# A helical minibinder on the small subunit of phosphomevalonate dehydratase

A methionine sat in the modelled binding site, its long, flexible, nonpolar side chain offered from a helix, with a tyrosine and a glutamate nearby. It belonged to our target, the small subunit of an archaeal phosphomevalonate dehydratase. Every structure and binding outcome here came from computational prediction, and none was measured.

The target sequence: MKFACRAITRGRAEGEALVTKEYISFLGGIDKETGIVKEDCEIKGESVAGRILVFPGGKGSTVGSYVLLNLRKNGVAPKAIINKKTETIIAVGAAMAEIPLVEVRDEKFFEAVKTGDRVVVNADEGYVELIE

The starting minibinder, of 80 residues: MSGKKRKLRKKQVKAIEKAGSIQEALRALRREYLKAMGHISPKVDRLFDAVDNVFRTLGADYNKQARQLLVIFPDTIAAQ

A model of the two together, with the target as the first chain:
Amino acid sequence: MKFACRAITRGRAEGEALVTKEYISFLGGIDKETGIVKEDCEIKGESVAGRILVFPGGKGSTVGSYVLLNLRKNGVAPKAIINKKTETIIAVGAAMAEIPLVEVRDEKFFEAVKTGDRVVVNADEGYVELIE
Amino acid sequence: MSGKKRKLRKKQVKAIEKAGSIQEALRALRREYLKAMGHISPKVDRLFDAVDNVFRTLGADYNKQARQLLVIFPDTIAAQ
């Protein structure tokens, strides 16, 4: 299934989805050495490393850009990011960390996608593909 | 080249303070980088372009938050 997306940062990635319906604060809730979510939320204990991170939006975190950069530096960054509404803080971090970031407005994508599904993010061509 | 990178960062932070817009700030950051380093690699050029595209795409205002986010750029580029 293909869904139109707006490219916030460019690139292409393919991987397994890590999905949450909660808004994410990228404050010190992610271990920058492992990518493991430490914050008490839906995806606590999961690693973002090498996954396609799917969430509705961010919670105004001024340090979120540096978190993404540290994750990239340590080799544990998400492979791409998909959200409904993009905050400037996360977008700058994704740009600097060279992580593809796209917005998807079609609610059918968020209703269909589950953690473990294979997802293609093609920011350059303007689509996301849900394979499983 | 620690002293050189520290000097570049100071000039870039100063350029952010002086600029009247995000695009003016990014142009000045790129210009100071080129002046200090003598060249801009394709990777660094892509990072400048990517950040410019983010701000244009989101339509961000040139406010205190935008300035704080732009400082991430000198911090990151100086480490390259």

The binder met the target with its third and fourth helices. Each new design was made from the best design so far and compared with it, and only mutations predicted to help were kept.

## The nonpolar faces of helices 3 and 4

The first mutation was L58E, in helix 3, where leucine had rested against the target's T86 and T88. Taken alone, this variant was predicted to bind far less tightly than the starting design. The glutamate found no stable partner, and the binder took a different pose. A charge probably made a poor substitute for leucine against the threonine methyl groups.

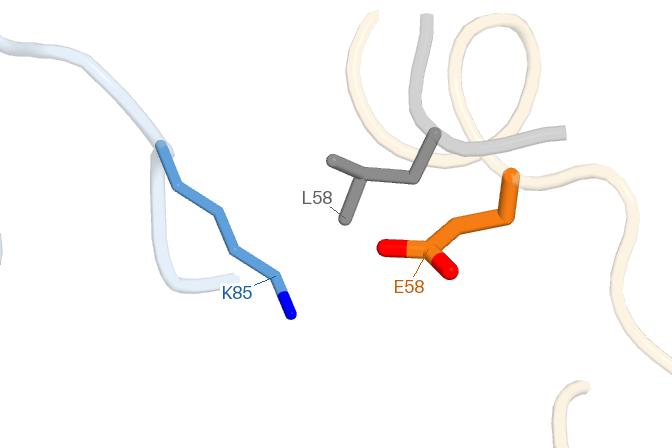
L58E near target K85, with the old binder laid onto the new pose, the old side chain gray, the new one orange and the target blue. The close-ups each come from a single predicted structure, whose polar contacts are dashed; the text counts only contacts that most of the models share.

In helix 4, L69F replaced a binder leucine that touched target T88 and I89. Its predicted effect was to reduce target engagement. The ring reached target V92 and M96 instead, while binder A50, V51 and D75 lost contacts, suggesting that the extra bulk unsettled both helices.

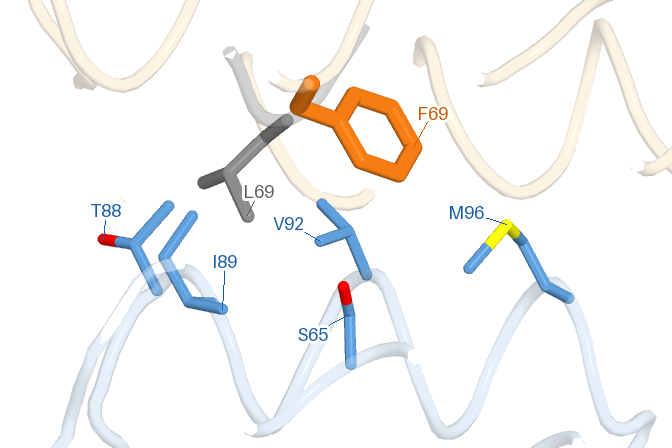
L69F among target S65, T88, I89, V92 and M96.

One turn along, I72Q changed an isoleucine lying against target Y66. It had essentially no effect on computed binding and was not kept. Glutamine still leaned on that tyrosine and added a hydrogen bond to target S65, while nonpolar contacts elsewhere came and went. The new bond may only have repaid the cost of taking the amide out of water.

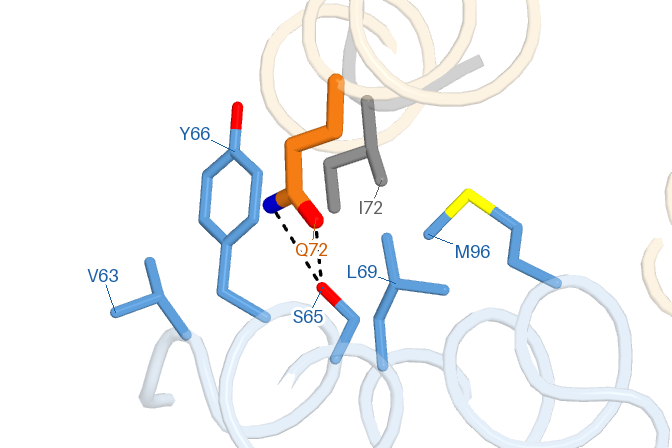
I72Q with target S65, Y66, L69 and M96.

Back in helix 3, F55T removed a ring that covered target T88 and V92. This rendered the binder less potent in the prediction. Threonine only grazed V92, and although binder V54 gained contacts, A50, T57 and D75 each lost one. The small side chain was probably too short to fill the space.

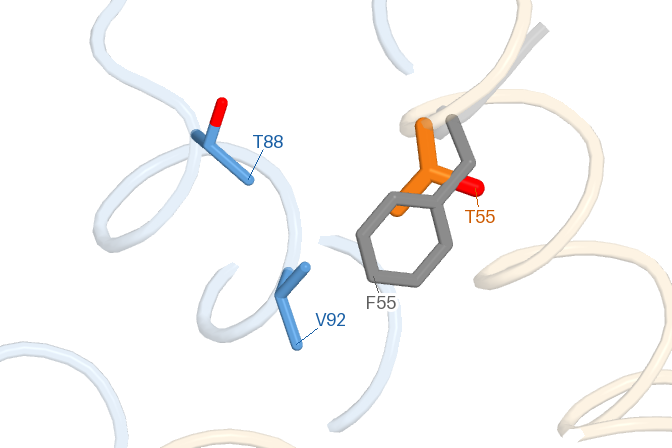
F55T beside target T88 and V92.

## The rim around target E98 and R10

L47M altered a helix 3 leucine that met target M96 and E98. The predicted call was little change in binding, so leucine stayed. Methionine touched only M96, while binder R46 formed a salt bridge with target E98 and binder L69 reached target T62. Either nonpolar chain seemed adequate here.

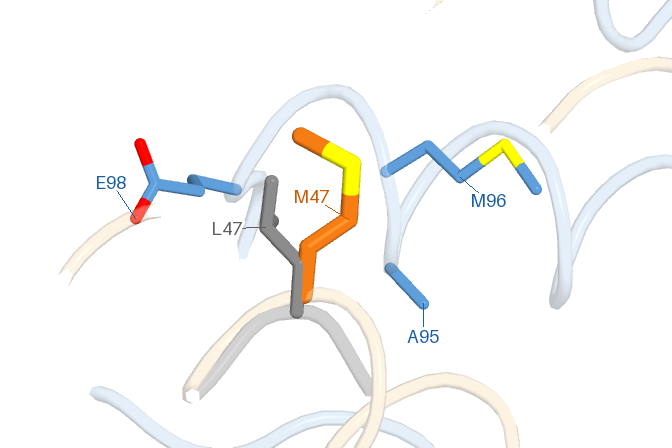
L47M with target A95, M96 and E98.

N53F replaced a helix 3 asparagine that had no consistent contact with the target. The variant was predicted to perform better than the starting design, and it became the best design so far. The ring lay against target A7, I8 and R10, along a strand and the loop after it. Binder V54 also reached target I8, and binder R46 paired with target E98. A broad, flat side chain probably extended the interface over surface that asparagine had left uncovered.

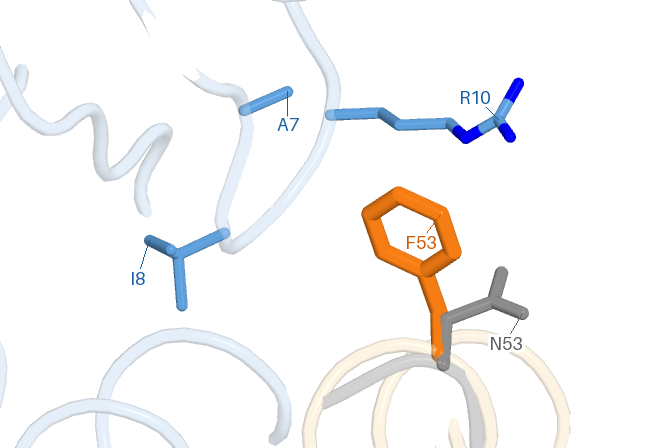
N53F beside target A7, I8 and R10.

With N53F carried forward, F53R exchanged that ring, and its hold on target A7, I8 and R10, for arginine. On its own, the mutation was expected to loosen binding. Only the R10 contact survived, and binder V54 let go of target I8. Arginine presumably covered the strand poorly, and it also brought like charges together.

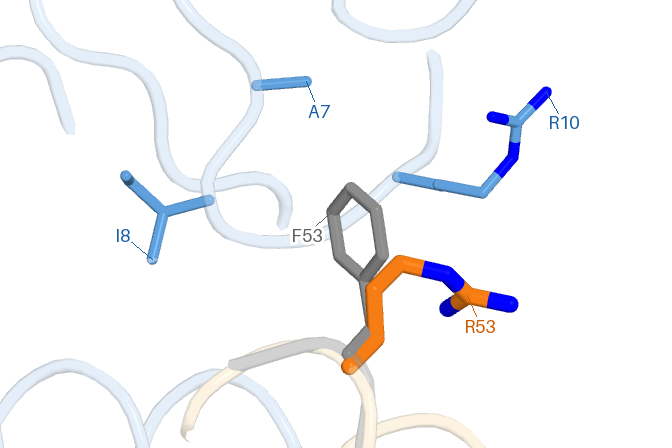
F53R beside target A7, I8 and R10.

## Along the target's helices

T76L changed a helix 4 threonine that, in the best design so far, touched the target's L69. Modelled engagement was greatly reduced. Leucine reached target Y66, L69 and M96, but binder I72 lost target M96, and binder D75 lost its hydrogen bond to target Y66. The longer side chain may have won its contacts by crowding its neighbours.

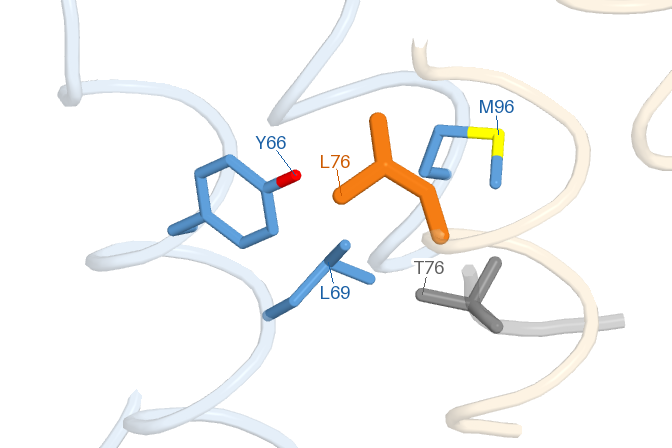
T76L among target Y66, L69 and M96.

V54W went into the middle of helix 3's binding face, where valine sat against target I8 and A91. It sharply weakened predicted binding, and the binder could not be placed reliably. Tryptophan was probably much too large for the space between the target's strand and helix.

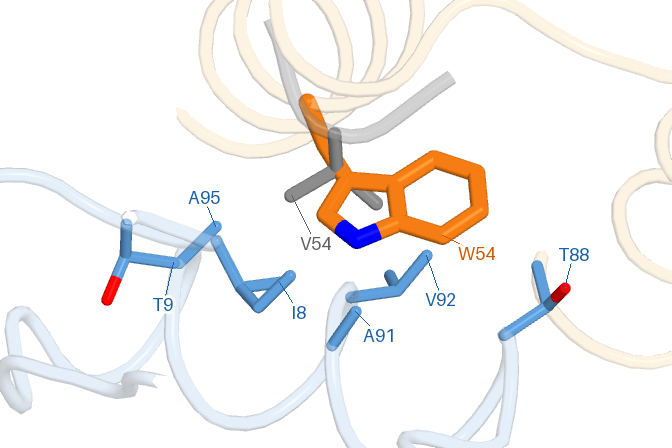
V54W with target I8, T9, A91, V92 and A95.

Q65W replaced a helix 4 glutamine that only brushed target I89. It left the modelled binder far less potent. Tryptophan settled on target T88 and I89, and binder L69 lost both, although binder L58 and Q68 gained contacts elsewhere. The indole appeared to displace a leucine that had suited this surface better.

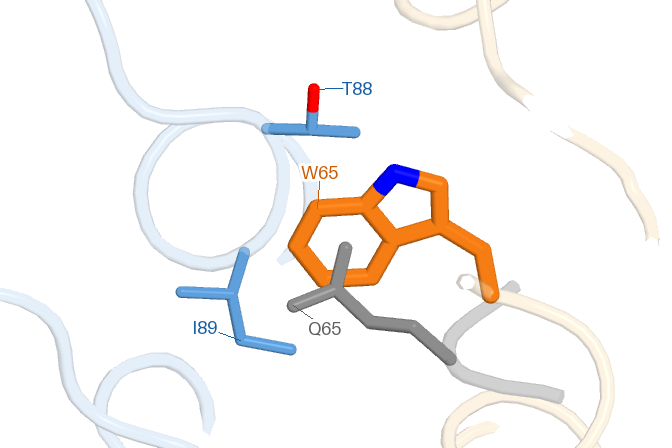
Q65W beside target T88 and I89.

## Helix 3 between the target's strand and helix

Next came F53I, at the ring that lay on target A7, I8 and R10. The predicted call was a large loss of binding. Isoleucine made no lasting contact, and the pose shifted, with binder V51 and V54 meeting target V92 as contacts to target A95, M96 and E98 fell away. A side chain branched so near the backbone probably lacked the ring's reach.

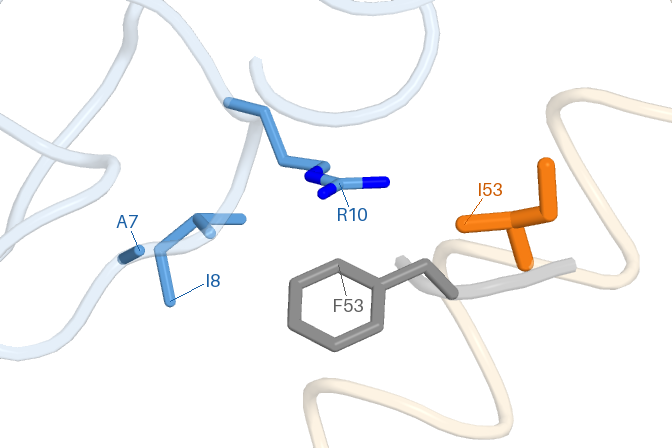
F53I beside target A7, I8 and R10.

V54R put arginine in place of the valine against target I8 and A91. In the prediction, it performed far worse than the best design so far. No trustworthy pose emerged, as might be expected of a long, charged side chain in a cramped, nonpolar space.

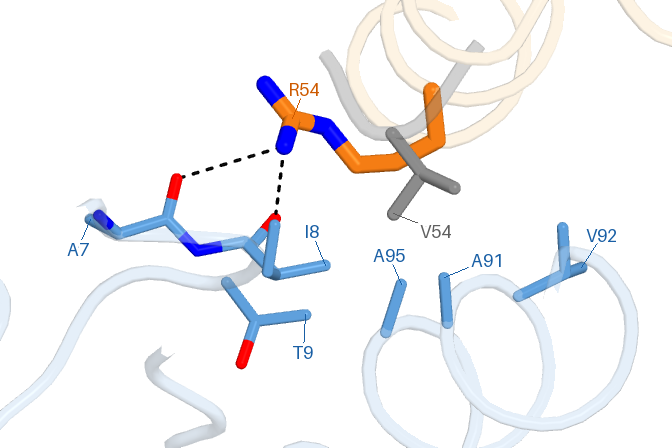
V54R with target A7, I8, A91, V92 and A95.

V51D changed a valine resting on target M96. By itself, it was predicted to make binding much less tight, and the binder's placement became uncertain. Burying a carboxylate against methionine would likely strip away its water without offering a partner in return.

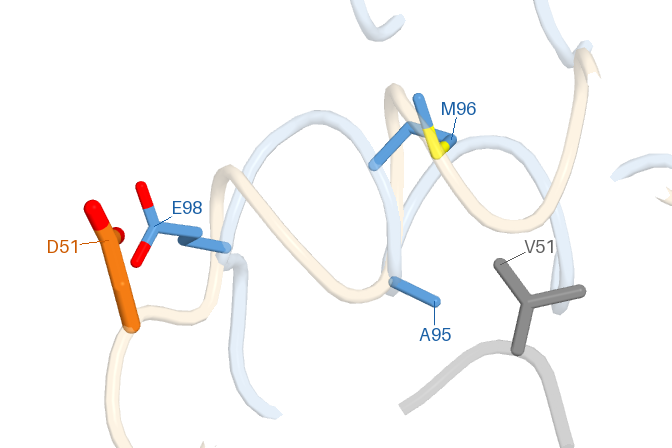
V51D laid onto the earlier design's pose, with target A95, M96 and E98.

V54I added a single carbon to the valine touching target I8 and A91. Computed engagement fell steeply. Isoleucine met target A91 and V92 but not I8, while binder R46 and L47 lost target E98 and binder A50 lost target A95. Even this small addition may have levered helix 3 away, which would fit a size limit behind all three substitutions here.

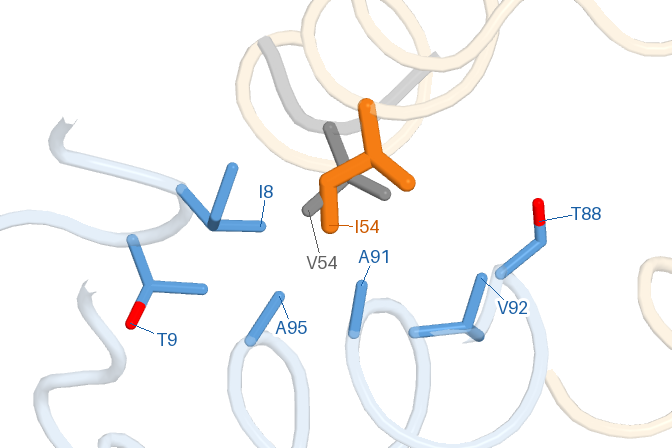
V54I with target I8, A91, V92 and A95.

A50F enlarged the alanine that faced target A95. It greatly weakened modelled binding and left no dependable pose. Two facing alanines let helices approach closely, so there was probably no room for a ring.

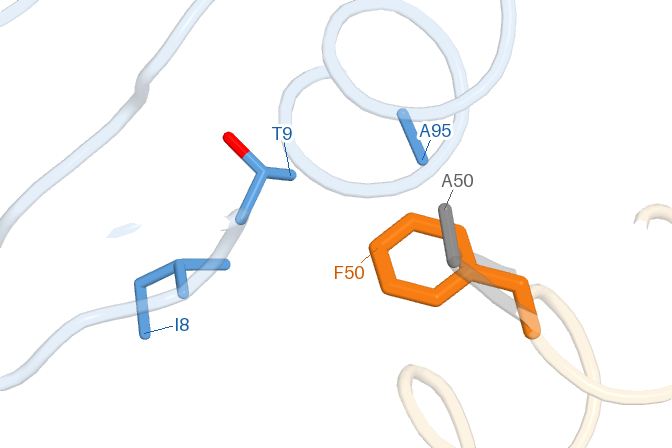
A50F beside target I8, T9 and A95.

F55R swapped the ring over target T88 and V92 for arginine. This rendered the binder far less potent by prediction, with no convincing arrangement of the complex. Together with F55T, it suggested that the position needed both bulk and nonpolar character.

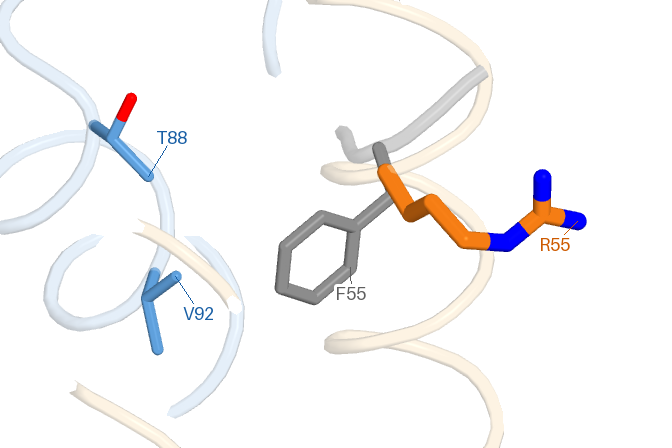
F55R beside target T88 and V92.

F53L offered leucine in place of the ring on target A7, I8 and R10. The predicted call was reduced binding. Like arginine, leucine kept only R10, and binder V54 lost target I8. Being nonpolar was apparently not enough without the breadth of the ring.

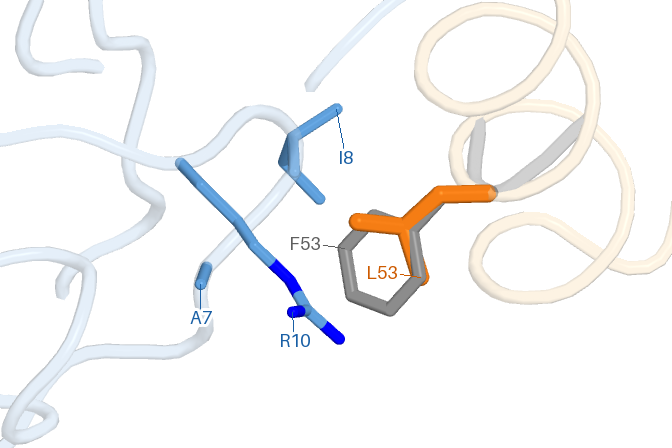
F53L beside target A7, I8 and R10.

## Helix 4 beside target L69

T76V replaced the hydroxyl with a methyl on the threonine touching target L69. The variant was predicted to perform better than the best design so far, and it was kept. Valine contacted both L69 and M96 of the target, binder V54 gained target V92, and binder K43 took over from R46 in the salt bridge to target E98. Valine probably added nonpolar surface without leucine's extra length. Binder D75 again lost its hydrogen bond to target Y66, so that loss alone was unlikely to explain the T76L result.

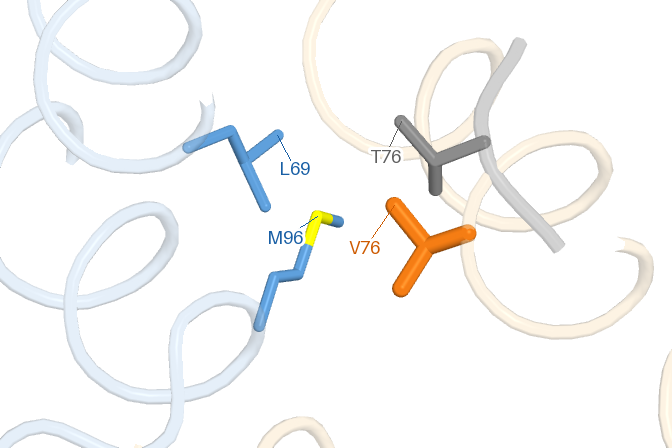
T76V beside target L69 and M96.

## The whole interface

The best design overall was N53F+T76V. It was predicted to bind far better than the start, and its interface was modelled with confidence.

Its sequence: MSGKKRKLRKKQVKAIEKAGSIQEALRALRREYLKAMGHISPKVDRLFDAVDFVFRTLGADYNKQARQLLVIFPDVIAAQ

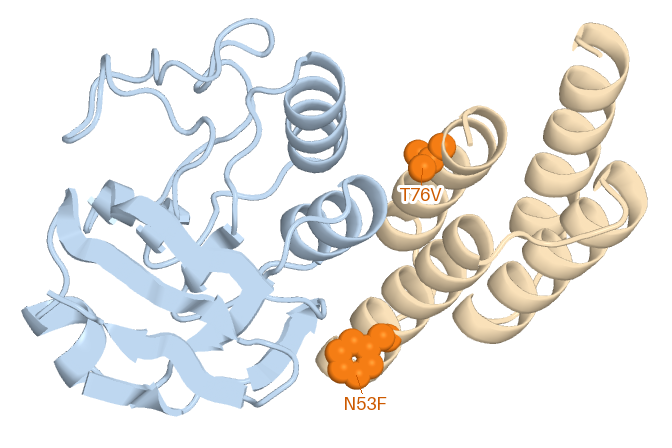
The whole final complex, with the target pale blue, the binder pale orange and the side chains of N53F+T76V as orange spheres.

So what did this target want? The predictions favored a closely fitted nonpolar face over its T88, I89, A91, V92, A95 and M96. On binder helix 3, that meant a small alanine at 50, valines at 51 and 54, a large nonpolar ring at 55 and leucine at 58. At 53, phenylalanine alone among the residues tried spanned target A7, I8 and R10.

On binder helix 4, the predictions favored leucine at 69 and a compact valine at 76. Binder positions 47 and 72 tolerated methionine and glutamine, respectively. Binder T57 made a backbone hydrogen bond to target R6, binder F73 touched target M96 and binder K43 paired with target E98, but none of these was mutated, so their worth remained untested.

The predictions argued against charge at binder positions 51, 54, 55 and 58, against giving up either ring at 53 or 55, and against extra bulk at 50, 54, 65, 69 and 76. They favored adding a ring at the rim, where there seemed to be room, while keeping side chains at their original size where the fit was already close.